The starting design is a 66-residue minibinder with three helices, and it has no reliably predicted position on its target, a DUF928 domain-containing protein from Nostocaceae.

Starting design: EYEPLSEETEKQMDSDEGMKLYIMVAGLYLEYTAAPDGSEDKKEYYELLQEGDEKVKKYLERKAAQ

Target, possibly one domain of the full protein: MLNSQQLIGLMTMGLFLIGTQPTIAQSTANTPTPTNHLKLQRIVFQAPPKDDKPKSTSSGGSRSNLQCPQDATSTTTSSNQIPIMSLVPPDSNYGLTTAEHPTFLVYLPQTSAKQLVLSLITEDNQLHSQTLIPIKGEPGIISIKSADSSPPLKVGKNYQWGLMLICGEKPSPNDPVITSWVRRVVLPQLQSQHKTTLEQTDAYSEQGIWYDAVITLAQIRNTQPNNQDIANIWTDFLKSAGLEAIATQPVRL

Predicted starting complex, target first:
Amino acid sequence: MLNSQQLIGLMTMGLFLIGTQPTIAQSTANTPTPTNHLKLQRIVFQAPPKDDKPKSTSSGGSRSNLQCPQDATSTTTSSNQIPIMSLVPPDSNYGLTTAEHPTFLVYLPQTSAKQLVLSLITEDNQLHSQTLIPIKGEPGIISIKSADSSPPLKVGKNYQWGLMLICGEKPSPNDPVITSWVRRVVLPQLQSQHKTTLEQTDAYSEQGIWYDAVITLAQIRNTQPNNQDIANIWTDFLKSAGLEAIATQPVRL
Amino acid sequence: EYEPLSEETEKQMDSDEGMKLYIMVAGLYLEYTAAPDGSEDKKEYYELLQEGDEKVKKYLERKAAQ
Repeated sequence: MLNSQQLIGLMTMGLFLIGTQPTIAQSTANTPTPTNHLKLQRIVFQAPPKDDKPKSTSSGGSRSNLQCPQDATSTTTSSNQIPIMSLVPPDSNYGLTTAEHPTFLVYLPQTSAKQLVLSLITEDNQLHSQTLIPIKGEPGIISIKSADSSPPLKVGKNYQWGLMLICGEKPSPNDPVITSWVRRVVLPQLQSQHKTTLEQTDAYSEQGIWYDAVITLAQIRNTQPNNQDIANIWTDFLKSAGLEAIATQPVRL
Repeated sequence: EYEPLSEETEKQMDSDEGMKLYIMVAGLYLEYTAAPDGSEDKKEYYELLQEGDEKVKKYLERKAAQ
């Protein structure tokens, strides 16, 4: 008497595991394994809300203003003539940072110029700081930063930063200038000491903290130049922010 | 003796063109102040700053004509 009903229960349990688990098939296939790992290998920038963005619609200017005259006669093909540009999302020309003294990334093309001037300007157009920066290396993505002795950025304030390319021995009124915007914010939850540097980059990116995300990932890329997974993460990250044009340029921090 | 742009002038440099001119003048002023007094470099920076100021003046004239 107990045998047939209990045996049917056992047989049906076996058949239920095989035949009726389209939902359980999702459960058994839903063990987060390689798919979650593959998702962590791609970091996509999430643009912040525009509520506190400056009303600036500034662009990079004309091409004649983005290159030193003596560099315009280079034998480099026109397909290789990417002008000096900020690594900032071009649609907004704006980014957030948690740093008192953020590091900015720029693409520096082949140039005979030997110096840059980094200027930070308050939203009401007063000079905040200026820093002379020597050009030391070959073309590529470089980092620039104000001196640590400069005043820190204030939380909740927008600043414009500008980079002047000194084309000759002295600055000239016609030297190229590029500009972008930065706002300092405080996000204590992003200060966790237990995240990997890739997880830290992803956390900054999800919160829209552009400058902290891009410098953190650039440092990983710079220390692991032969790691193709990092190279792909870097390229995909820049593409997600509208920076595909320079995404394959070398990182030279 | 070069006098830097006034605070009122700086506040009017609020377009993309104005901001690029302001950053340029600020870069020239940095080099001017760093140059030794009486040097040829300081004289040349003074002249370049005067040229930069003329660009700022013309910018302000165009802005006021709008």

Every structure and every effect on binding here comes from computational prediction, not measurement. Each mutant is built on and compared with the best design so far, the incumbent. Replacements are always in the binder.

## Mutant 1

What happens with proline in place of Ile23 in helix 2 and glutamine in place of Gly52 in helix 3?

Result: Predicted affinity is lower. Proline can disrupt a helix, but without a dependable pose for either design, that explanation is conjecture.

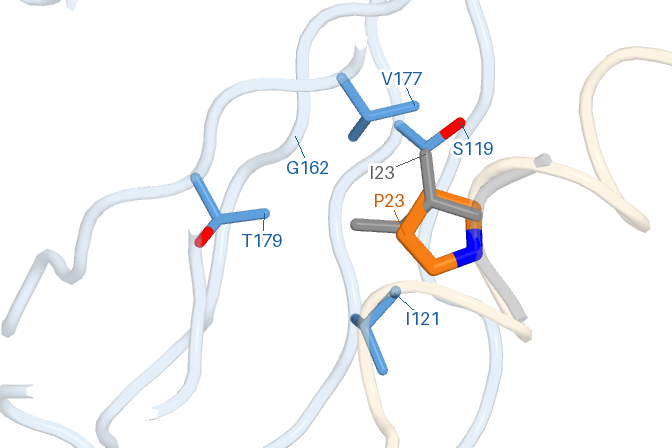
Proline (orange) in place of Ile23 (gray), with target residues including Ser119, Ile121 and Thr179 in blue. Only one of the repeated predictions is pictured each time, with dashes for its possible hydrogen bonds; a bond that most other predictions lack is treated as absent in the text.

## Mutant 2

How about glutamine in place of Asp14, in a loop, with tyrosine in place of Met19 in helix 2?

Result: The pair is computed to be unfavorable. The binder's placement stays uncertain, so no contact explains why.

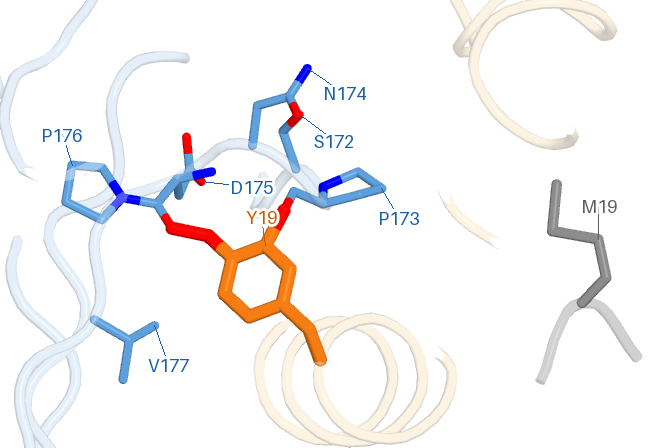
Tyrosine in place of Met19, old binder overlaid on the new pose, with target residues Ser172 to Val177.

## Mutant 3

What follows from valine in place of Tyr22 in helix 2 and leucine in place of Lys55 in helix 3?

Result: The modelled interaction gets weaker. An aromatic ring and a charge disappear together, and no trustworthy pose tells us which matters.

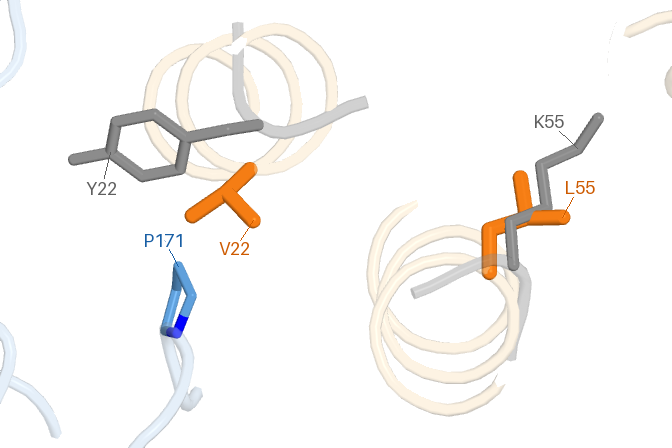
Valine in place of Tyr22 and leucine in place of Lys55, old binder overlaid on the new pose, with target Pro171.

## Mutant 4

What do tyrosines do in place of Asp16 in helix 2 and Glu51 in helix 3?

Result: They are predicted to weaken binding. Trading two acids for rings leaves the pose unresolved and the cause unknown.

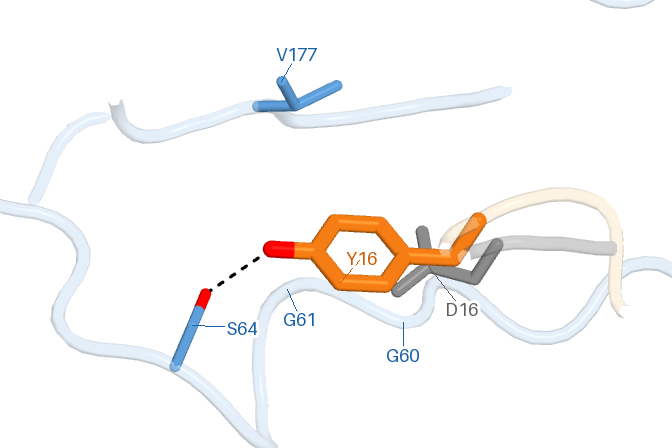
Tyrosine in place of Asp16, old binder overlaid on the new pose, with target Gly60, Gly61, Ser64 and Val177.

## Mutant 5

And proline in place of the loop's Asp14, with methionine in place of Tyr22?

Result: Predicted affinity is lower. Proline restricts the backbone and methionine is more flexible than tyrosine, but there are no reliable contacts to interpret.

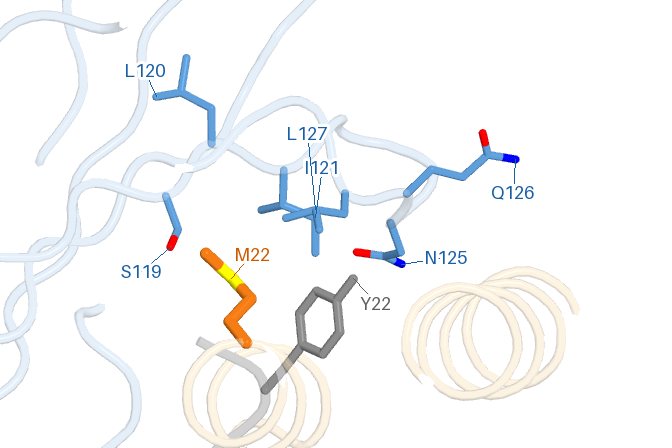
Methionine in place of Tyr22, with target residues including Ile121, Asn125 and Leu127.

## Mutant 6

How does helix 2 fare with arginine in place of Ala26 and tyrosine in place of Leu28?

Result: The combination is computed to be unfavorable. Both side chains grow, though what they meet on the target remains unclear.

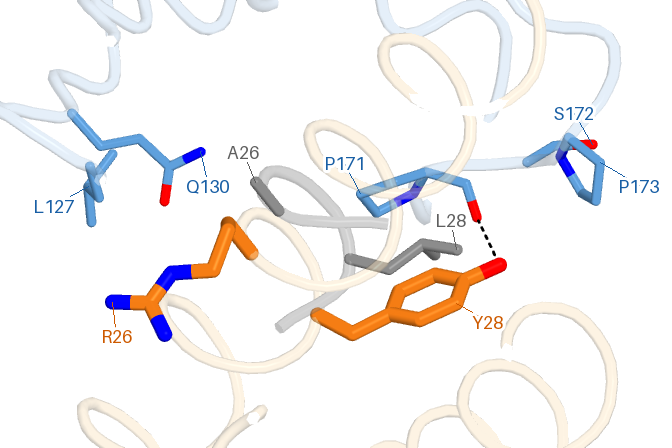
Arginine in place of Ala26 and tyrosine in place of Leu28, with target Leu127, Gln130 and Pro171 to Pro173.

## Mutant 7

What about tyrosine in place of Lys11, in helix 1?

Result: This replacement is predicted to weaken binding. With neither design placed convincingly, the structures offer no reason.

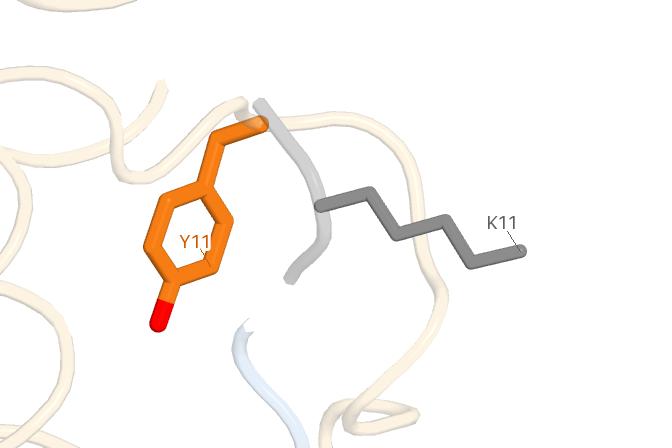
Tyrosine in place of Lys11, old binder overlaid on the new pose, with no target residue near enough to draw.

## Mutant 8

What does phenylalanine do in place of Leu28?

Result: The modelled interaction gets weaker. An aromatic ring may suit this position poorly, which would also fit mutant 6, but no firm pose supports the inference.

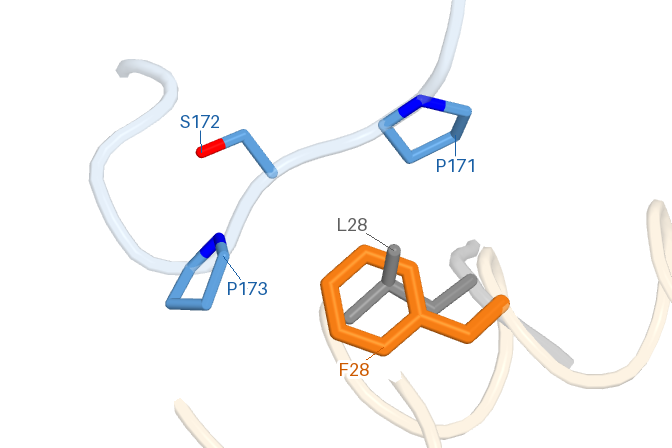
Phenylalanine in place of Leu28, with target Pro171, Ser172 and Pro173.

## Mutant 9

What about arginine in place of Met19?

Result: Predicted affinity is higher, and this mutant becomes the incumbent. Where Met19 has no assignable contacts, Arg19 sits in a defined interface. It hydrogen-bonds to the target's Asn125 and Gln160 and the backbone of Thr122 and Glu123, while resting against Asn125, Gln160 and Trp181. Arginine's long reach and multiple hydrogen-bond donors probably anchor it in this polar patch as methionine or tyrosine cannot.

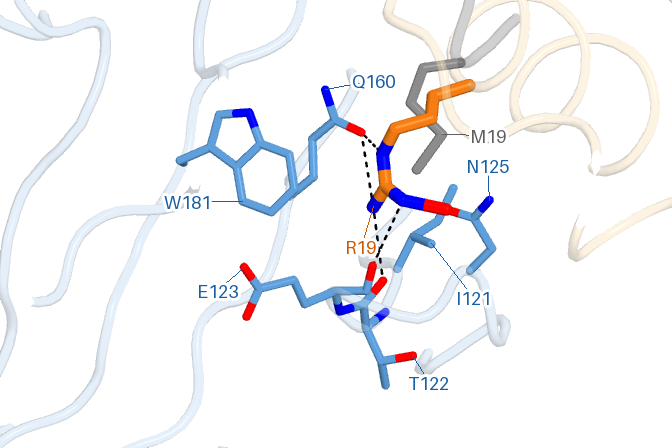
Arginine in place of Met19, with target residues including Thr122, Glu123, Asn125, Gln160 and Trp181.

## Mutant 10

With Arg19 retained, what comes of phenylalanine in place of Leu28 and aspartate in place of Leu30, both in helix 2?

Result: Predicted affinity is much lower. In the incumbent, Leu28 lies against target Pro171 and Pro173, and Leu30 against target Gln130; the mutant has no dependable pose. Extra bulk by the prolines or the cost of burying a charge could be responsible.

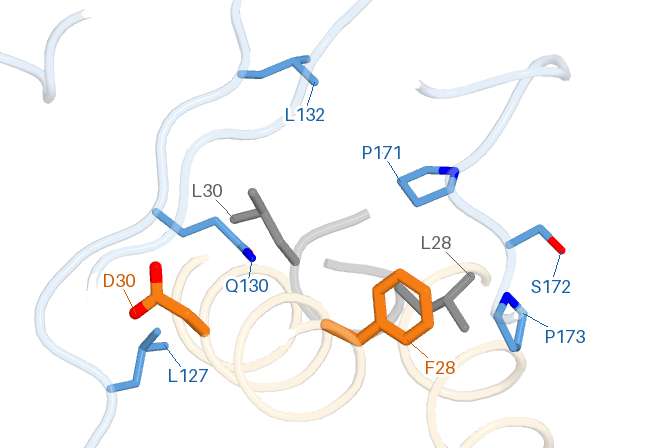
Phenylalanine in place of Leu28 and aspartate in place of Leu30, with target residues including Gln130, Pro171 and Pro173.

## Mutant 11

How about isoleucine in place of Lys11 and arginine in place of Leu28?

Result: Together they are computed to be strongly unfavorable, and the pose becomes uncertain. Lys11 only grazes target Asn125, whereas Leu28 meets two target prolines. A charge plausibly suits those nonpolar rings poorly, though the replacements cannot be separated.

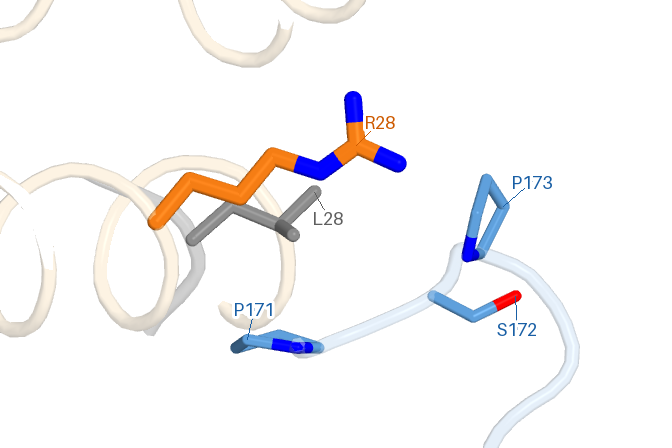
Arginine in place of Leu28, with target Pro171, Ser172 and Pro173.

## Mutant 12

What happens with methionine in place of Lys11 and phenylalanine in place of Asp16?

Result: The modelled interaction gets far weaker, with no clear placement left. Asp16 touches target Ser59 and hydrogen-bonds to the backbone of target Gly60. Phenylalanine cannot make that bond, which may matter, as may losing Lys11.

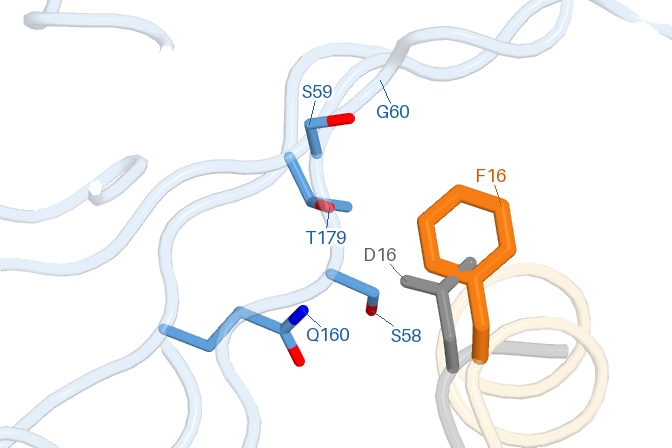
Phenylalanine in place of Asp16, with target residues including Ser58, Ser59 and Gly60.

## Mutant 13

What does asparagine do in place of Ala26?

Result: It is predicted to weaken binding. Alanine brushes target Gln130; asparagine brushes both that residue and target Leu127. Such faint contacts explain little, though a small, helix-favoring residue may fit best here.

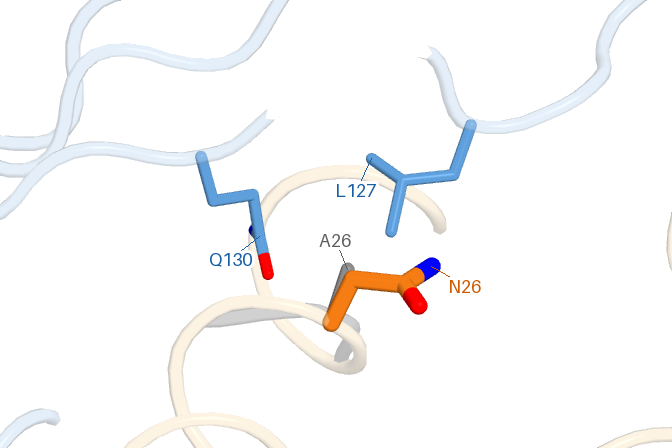
Asparagine in place of Ala26, with target Leu127 and Gln130.

## Mutant 14

And phenylalanine in place of Lys11, with histidine in place of Lys20 in helix 2?

Result: Predicted affinity is far lower. Lys20 lies along target Val177 and Thr179, but the mutant cannot be reliably positioned. Histidine may fail to reproduce the packing of lysine's long chain. However, this is the third steep decline involving Lys11, so its light contact may understate its importance.

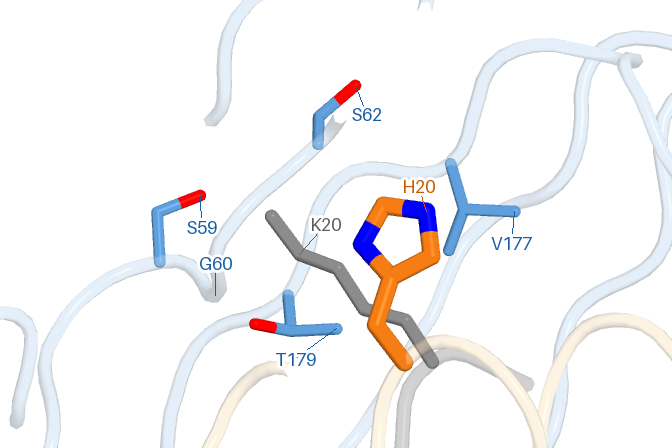
Histidine in place of Lys20, with target residues including Val177 and Thr179.

## Mutant 15

What follows from phenylalanine in place of Ile23 and isoleucine in place of Leu28?

Result: The modelled interaction gets much stronger, and both replacements enter the incumbent. Ile23 contacts target Ser119 and Ile121; Phe23 keeps these and adds target Gln160, Trp161, Gly162 and Thr179. Ile28 retains both target prolines and adds Ser172 between them. The broad ring probably covers the target's strands better, using room left by glycine, although neither replacement is tested alone.

Elsewhere, hydrogen bonds form between Ala26's backbone and target Gln130, and between Lys55 and target Pro173's backbone. Those from Met13's backbone to target Asn125 and from Arg19 to target Thr122 disappear, as does Asp16's contact with target Ser59.

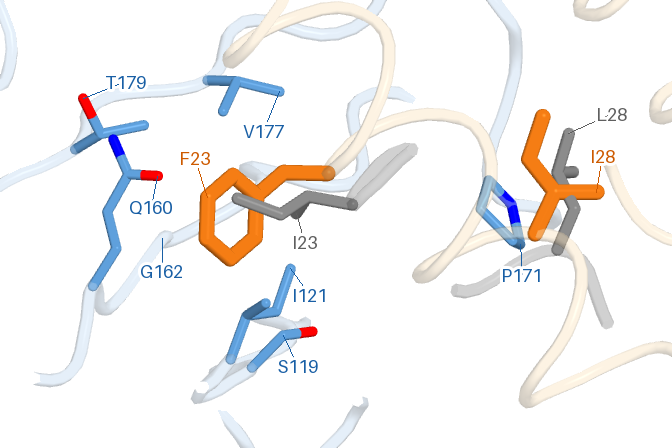
Phenylalanine in place of Ile23 and isoleucine in place of Leu28, with target residues including Ile121, Gly162 and Pro171.

## Mutant 16

What about leucine in place of Glu10 in helix 1 and phenylalanine in place of Glu31 in helix 2?

Result: The pair is computed to be favorable and is carried forward. Leu10 settles against target Asn125, which Glu10 hardly reaches. Glu31 meets only target Pro171, while Phe31 also reaches target Leu132 and Ile166, a nonpolar patch that probably prefers a ring to a charge. Either replacement could account for the gain.

Leu30 also picks up target Val117, while Ile28 leaves target Ser172, Leu48 leaves target Lys170, and Lys55 loses its hydrogen bond to target Pro173.

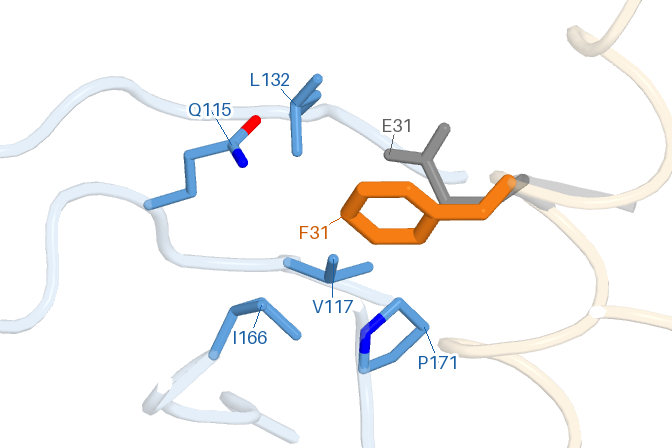
Phenylalanine in place of Glu31, with target residues including Leu132, Ile166 and Pro171.

## Mutant 17

What happens with valine in place of Leu30 and arginine in place of Gly52?

Result: They are predicted to weaken binding, so the incumbent stands. Val30 keeps leucine's target partners, Val117 and Gln130. Gly52 skims target Pro173, whereas Arg52 makes no consistent contact. Ile28 and Lys55 lose their packing against target Pro173, and Glu44 against target Lys170, suggesting a shift along that loop, perhaps to accommodate arginine.

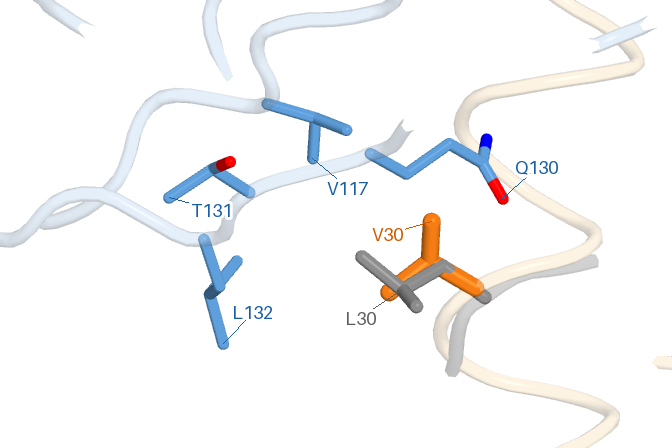
Valine in place of Leu30, with target Val117, Gln130, Thr131 and Leu132.

## What the target wants

The best design is mutant 16, with predicted affinity far above the start. It carries the replacements Leu10, Arg19, Phe23, Ile28 and Phe31.

Its sequence: EYEPLSEETLKQMDSDEGRKLYFMVAGIYLFYTAAPDGSEDKKEYYELLQEGDEKVKKYLERKAAQ

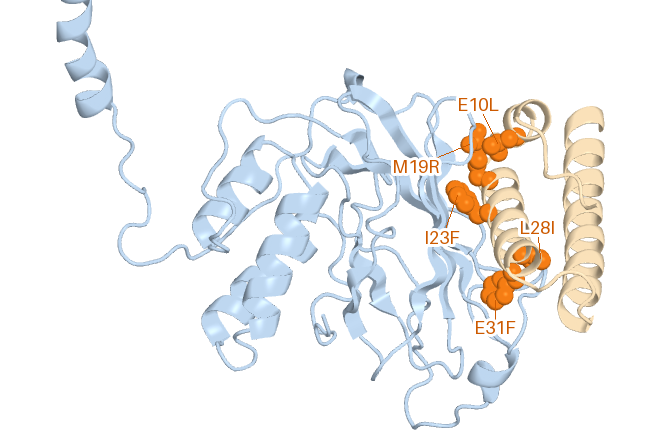
The whole final complex, target pale blue and binder pale orange, with side chains that differ from the start as orange spheres.

The predictions favor an interface carried by binder helix 2. Position 19 suits a long hydrogen-bond donor facing target Asn125 and Gln160, the only gain traced to a single replacement. The favored combinations put aromatic rings at 23, over the target's strands, and at 31, against target Leu132, Ile166 and Pro171, with aliphatic side chains at 28 and 30 and alanine at 26.

Polar residues surround this center. Asp16 hydrogen-bonds to target Ser58, Lys11 rests on target Asn125, and Lys20 on target Val177. From helix 3, Asp41 and Glu44 form salt bridges with target Lys170, and Lys55 hydrogen-bonds to target Asn174, while Tyr45 and Leu48 lean on the same target loop.

The predictions disfavor tyrosine at 11, asparagine at 26 and phenylalanine at 28. Less certainly, because the evidence comes from pairs, they argue against charges at 28 or 30, rings at 16 or 20, proline at 23, and bulky side chains at 52.